Biochemist: The target is the UPF0235 protein C15orf40 homolog from Muroidea, possibly one domain of it: MPKKAGATSKGKNQTKEPETPPPPTGPVATDSKGFVTIAIHAKPGSKQNAVTDLNTEAVGVAIAAPPSEGEANAELCRYLSKVLDLRKSDVVLDKGGKSREKVVKLLASTTPEEVLEKLRTEAEKK

The starting nanobody is: DVQLQASGGGSVQAGGSLRLSCVASQNIDNFQALGWYRQVPGSQRERVALIGRTSTKYAGSVEGRFTISRDNAKNSIYLQMNNLKPEDSAVYYCRAIGYESYWGQGTQVTVSS

Backbone model:
Amino acid sequence: MPKKAGATSKGKNQTKEPETPPPPTGPVATDSKGFVTIAIHAKPGSKQNAVTDLNTEAVGVAIAAPPSEGEANAELCRYLSKVLDLRKSDVVLDKGGKSREKVVKLLASTTPEEVLEKLRTEAEKK
Amino acid sequence: DVQLQASGGGSVQAGGSLRLSCVASQNIDNFQALGWYRQVPGSQRERVALIGRTSTKYAGSVEGRFTISRDNAKNSIYLQMNNLKPEDSAVYYCRAIGYESYWGQGTQVTVSS
């Protein structure tokens, strides 16, 4: 039974994370170094790539690749590079290589609002 | 359901100006981005301008001529369109973008040569 870090110690979790303000707006954000990041809930093994939904926690992405971590991760980044009109080299998996909960980082000059607009537009194609 | 009411379209001569308005039924601070799009019959809807919390972006064909702005107190966004050209003729739509996306009904802009 995995334990959440619910035990709070004032001396231990006080302000050591100054740049973790609660982002008010959800899964597309800017990290502390200025890169745009996207929180992904990955759904590999699909017949087609699709942005399936967006919510406060993640962007759901169906991935047309087997659920092996290497193939799904590569296809996720390739698909997102097409959706976001970015070079494949600018879309990198930052976290969650072995997890369905992933974070993709964008190395290009873009903004969270432009990224969100493109993701919403892709989700509306269904 | 969020409603967006676009207005301000009309007919003008080339070189003229129009200002489009879009009023939202809820606080526009609830959205991460708002924008203006346009469509001519038979074509896909294209982005004209996008305004976010910290930035604005314009289509290359309108940069320098169009200005998007927002007035949070009136729950409104605007598109000031200057030096209009016949190729700017289209139905213009406003859009609010958050976890859901909402579109206004269009307002027609017609620029005669």

Where do they meet?

Structural biologist: All structures and outcomes here are computed, with no experimental support. Numbering is sequential along each chain, not an antibody scheme. The site centres on a target helix bearing Glu113, Glu114, Glu117 and Glu124, beside a proline-rich loop and the target's Leu54 to Thr56 stretch. Nanobody Arg47, Lys57 and Arg95 form salt bridges to that helix. Each candidate is compared with its parent, the best design so far.

Biochemist: What about mutating nanobody Gly52 to Thr, Arg53 to His and Ser101 to Tyr?

Structural biologist: Predicted affinity is lower. Ser101 in CDR3 hydrogen-bonds to target Glu124, where a ring may not fit. The candidate has no reliable pose, so its contacts are unknown.

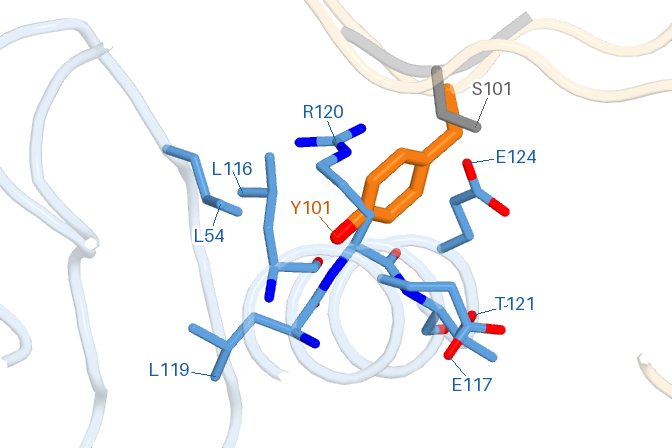
Ser101 to Tyr overlaid on the parent's pose, old side chain gray, new orange, and target residues including Arg120 and Glu124 blue. These views use one predicted model apiece and draw its polar contacts as dashes; only those that persist from model to model count as bonds in the text.

Biochemist: Gly52 to Lys, Thr54 to Tyr and Arg95 to His?

Structural biologist: These are predicted to be damaging. Arg95 pairs with target Glu117 and Glu124 and hydrogen-bonds to Thr121. The new pose is uncertain, but a shorter, mostly neutral histidine probably cannot do the same.

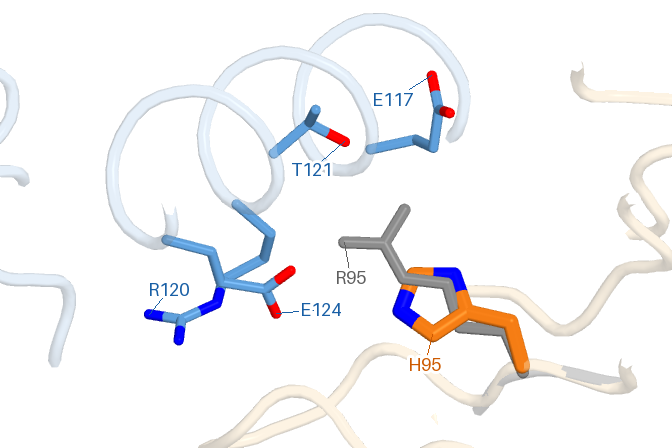
Arg95 to His, overlaid near target Glu117, Thr121 and Glu124.

Biochemist: Arg95 to Lys, Tyr99 to Pro and Ser101 to Ala?

Structural biologist: By the model, this is less likely to bind. No clear pose emerges. Lysine keeps the charge, but the candidate lacks Tyr99's hydroxyl, which bonds to the target's Thr25 and Gly26 backbone, and Ser101's too.

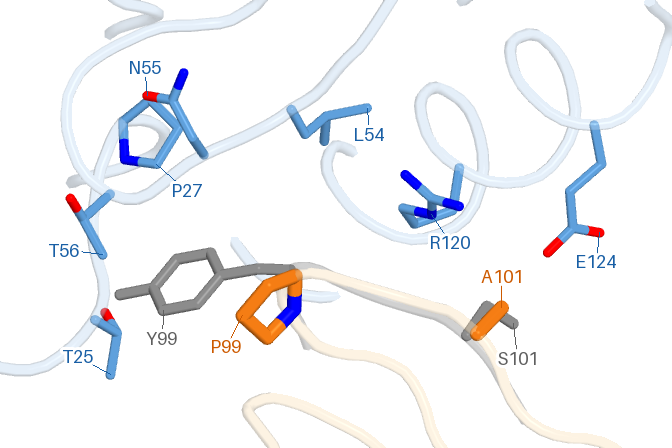
Tyr99 to Pro and Ser101 to Ala, overlaid near target Thr25, Arg120 and Glu124.

Biochemist: Arg53 to Tyr, Ser55 to Thr and Arg95 to Asn?

Structural biologist: They are expected to reduce affinity. Ser55 hydrogen-bonds to target Glu113 in the parent, and neutral asparagine cannot replace Arg95's salt bridges. With the pose unresolved, the blame stays shared.

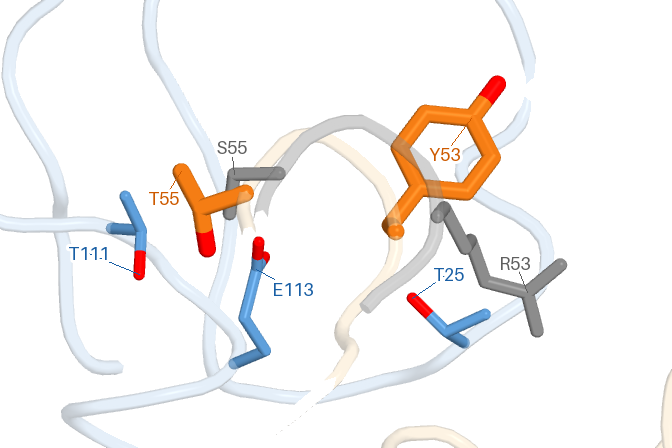
Arg53 to Tyr and Ser55 to Thr, overlaid near target Thr25 and Glu113.

Biochemist: And Arg95 to Tyr alone?

Structural biologist: That is predicted to be damaging. This single mutation leaves no dependable pose, suggesting that arginine's charge and reach between target Glu117 and Glu124 help anchor the nanobody.

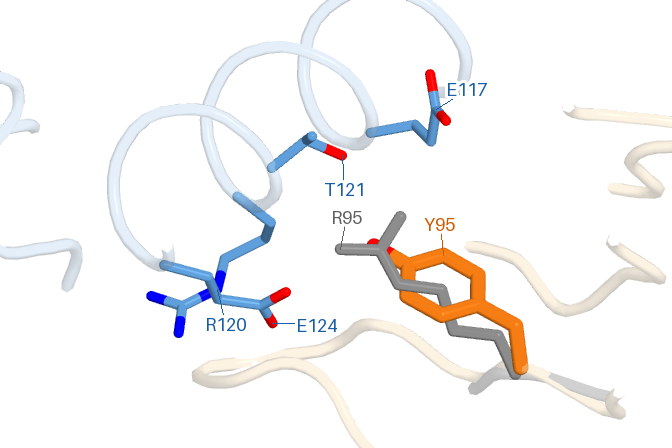
Arg95 to Tyr, overlaid near target Glu117 and Glu124.

Biochemist: Asp29 to Ser, Gln32 to Lys and Gly52 to Ser?

Structural biologist: Predicted affinity falls. Gln32 in CDR1 bonds to the target's Thr25 backbone and rests against Leu116, a partly nonpolar spot that may disfavor lysine. The new contacts are undetermined.

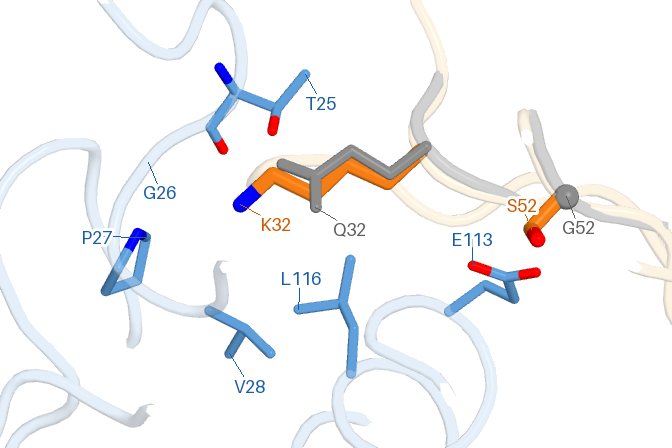
Gln32 to Lys and Gly52 to Ser, overlaid near target Thr25, Glu113 and Leu116.

Biochemist: What does Arg53 to Asn do?

Structural biologist: It is expected to enhance affinity, and this candidate becomes the parent. Arg53 only grazes target Thr25 and Glu113. Asn53 makes a backbone hydrogen bond to Glu113, and nanobody Thr54 gains hydrogen bonds there too, perhaps because CDR2 settles closer.

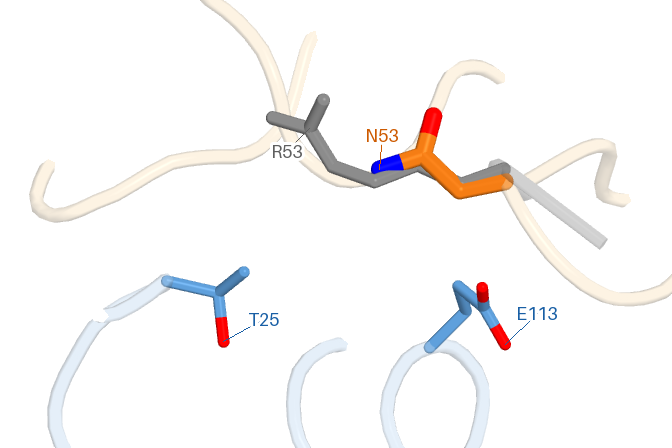
Arg53 to Asn beside target Thr25 and Glu113.

Biochemist: Nanobody Thr54 to Asn?

Structural biologist: Predicted affinity is lower. Threonine's hydrogen bonds to target Glu113 disappear, and asparagine finds no lasting contact, so polarity alone seems insufficient here.

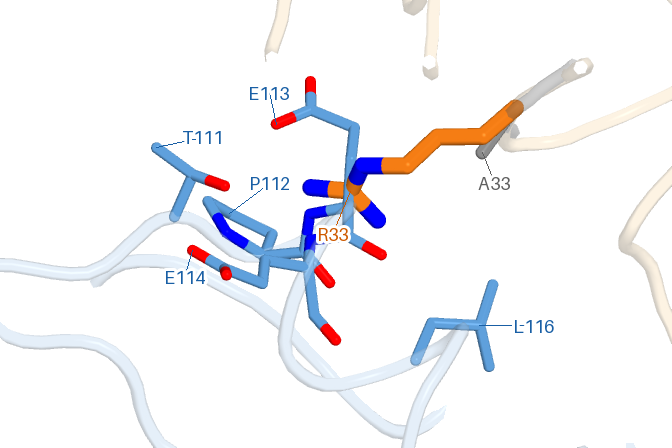
Ala33 to Arg, overlaid near target Glu113, Glu114 and Leu116.

Biochemist: And Ala33 to Arg, which comes before that Thr54 mutation, on the same parent?

Structural biologist: It is predicted to be severely damaging. Ala33 sits against target Glu113, apparently leaving too little room for arginine despite the favorable charge. No convincing pose remains.

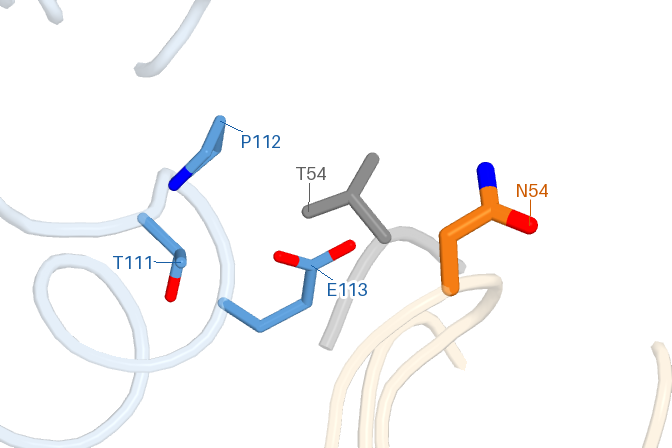
Thr54 to Asn beside target Thr111, Pro112 and Glu113.

Biochemist: Gln32 to Tyr, Thr54 to Arg and Glu100 to Lys?

Structural biologist: The model makes this much less likely to bind. Its pose is unsettled. Thr54's hydroxyl beside target Glu113 is gone, and Lys100 may repel target Arg120, but neither effect is isolated.

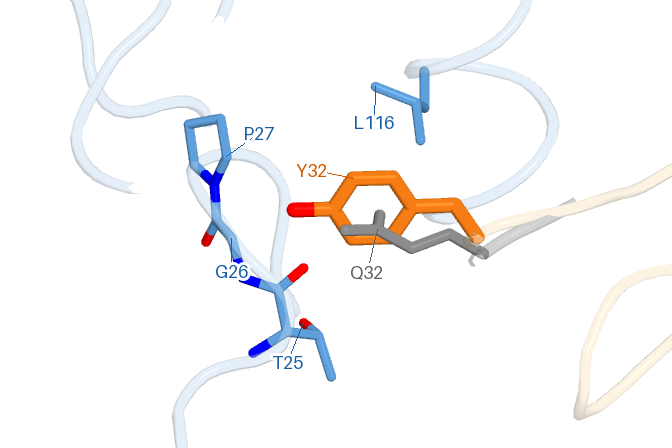
Gln32 to Tyr, overlaid near target Thr25, Gly26 and Leu116.

Biochemist: Asn53 back to Arg, nanobody Thr56 to Val and Tyr99 to Leu?

Structural biologist: Predicted affinity is much higher, and all three carry forward. Leu99 keeps tyrosine's contacts with target Asn55 and Thr56 and the backbone bond to Arg120, while adding target Leu54. That hydrophobic fit may outweigh CDR2's lost hydrogen bonds to Glu113. Val56 makes no persistent contact, though an indirect contribution is possible.

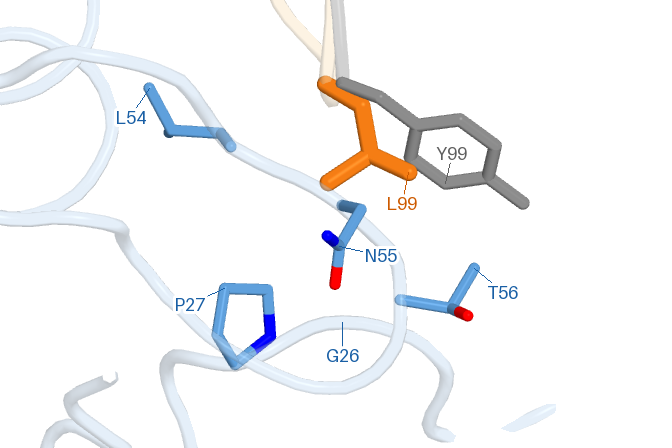
Tyr99 to Leu beside target Leu54, Asn55 and Thr56.

Biochemist: Asp29 to Asn, Gln32 to Tyr and Leu34 to Phe?

Structural biologist: The set is predicted to be advantageous, giving a new parent. Tyr32 still meets target Leu116, adds Pro24, and bonds to the backbone of Gly26 instead of Thr25. Aromatic rings pair well with proline, which may help. Asn29 just brushes target Pro21, and Phe34 has no stable contact. Elsewhere, nanobody Arg53 gains a backbone bond to Glu113, and Arg47 no longer lies near the target's like-charged Lys118.

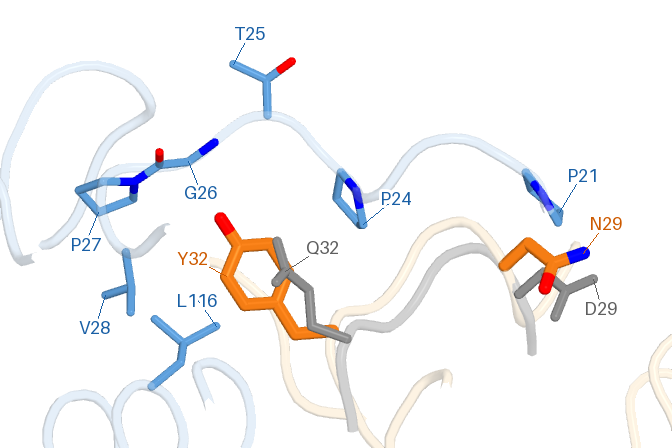
Gln32 to Tyr and Asp29 to Asn beside target Pro21, Pro24, Gly26 and Leu116.

Biochemist: Asn30 to Met, Ala33 to His and Gly98 to Leu?

Structural biologist: These are expected to reduce affinity sharply. Ala33 abuts target Glu113, and Gly98 skims Leu116 and Arg120. Crowding is plausible, though there is no trustworthy pose to show it.

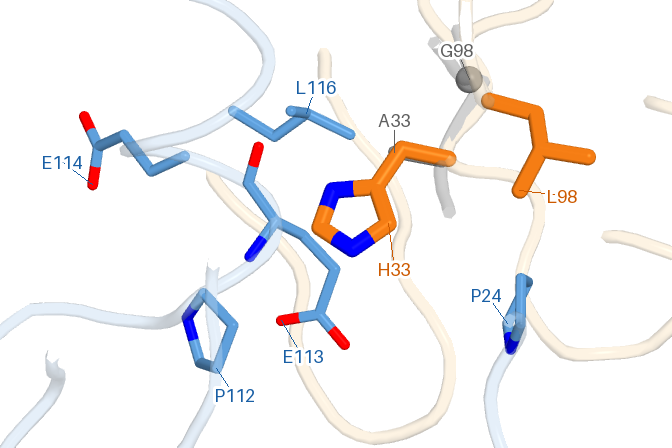
Ala33 to His and Gly98 to Leu, overlaid near target Glu113 and Leu116.

Biochemist: Arg95 to Gly, Leu99 to Ile and Ser101 to Ala?

Structural biologist: Predicted affinity is far lower. The side chains holding target Glu124 are removed, and isoleucine may fit differently against target Leu54. The resulting arrangement is unclear.

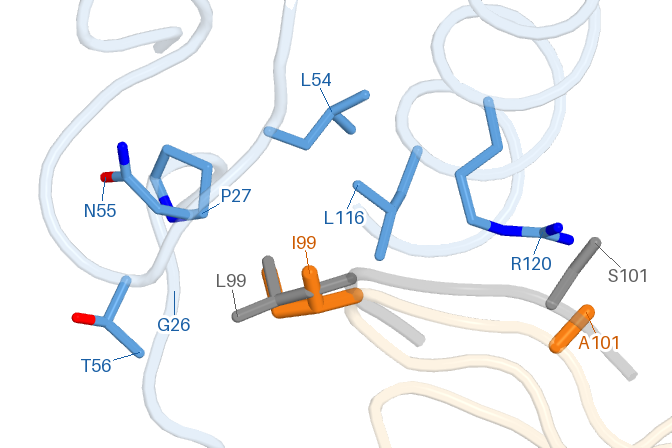
Leu99 to Ile and Ser101 to Ala beside target Leu54, Asn55 and Arg120.

Biochemist: Leu50 to Arg, Arg53 to Val and Ser55 to Trp?

Structural biologist: This candidate is far less likely to bind, by the model. In the parent, Leu50 lies against target Glu114 and Glu117, Arg53 against Pro23, and Ser55 near Thr111. Added bulk may disrupt that fit, but the candidate cannot be placed reliably.

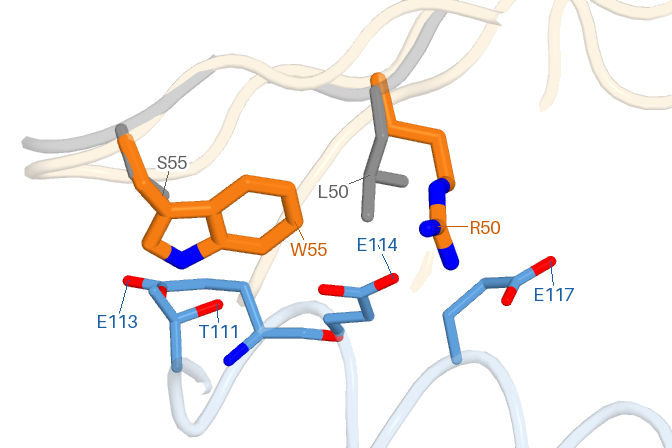
Leu50 to Arg and Ser55 to Trp, overlaid near target Thr111, Glu114 and Glu117.

Biochemist: Asn30 to Leu, Ser55 to Asn and Ser101 to Asn?

Structural biologist: They are predicted to be highly damaging. Of these positions, only Ser101 is firmly engaged, touching target Arg120 and bonding to Glu124. Asparagine may be too large there, though no firm pose supports that.

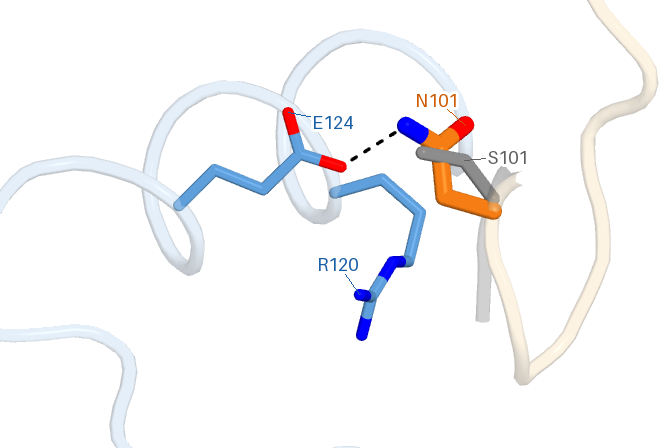
Ser101 to Asn beside target Arg120 and Glu124.

Biochemist: Which design is best overall?

Structural biologist: The one carrying Asn29, Tyr32, Phe34, Val56 and Leu99, with a confidently modelled interface and much higher predicted affinity than the start: DVQLQASGGGSVQAGGSLRLSCVASQNINNFYAFGWYRQVPGSQRERVALIGRTSVKYAGSVEGRFTISRDNAKNSIYLQMNNLKPEDSAVYYCRAIGLESYWGQGTQVTVSS

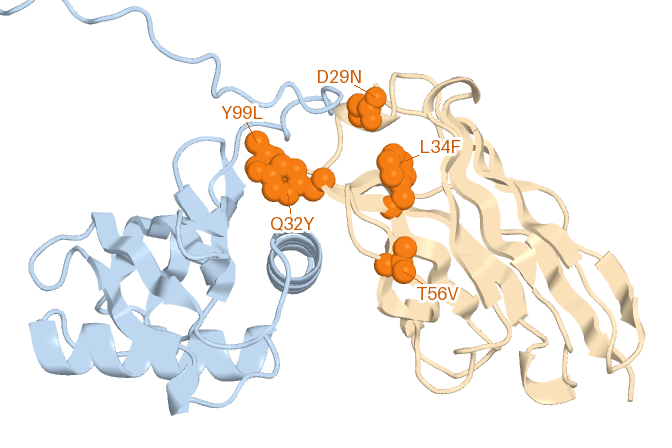
The final complex, target pale blue and nanobody pale orange, with side chains that differ from the start as orange spheres.

Biochemist: So what does this target want?

Structural biologist: The predictions favor positive side chains reaching the helix's glutamates: nanobody Arg95, supported by a single mutation, alongside the unvaried Arg47 and Lys57. Tyr37 and Ser101 add hydrogen bonds, Leu50 and Ile97 supply packing, and Glu100 pairs with target Arg120. Beside the helix, they favor aromatic Tyr32 against the proline-rich loop and aliphatic Leu99 against target Leu54, though each arrives with other mutations. They argue against replacing Arg95 or enlarging Ala33 and, less certainly, against changing Leu50 or Ser101. Even on this acidic helix, positive charge appears useful only where it has room.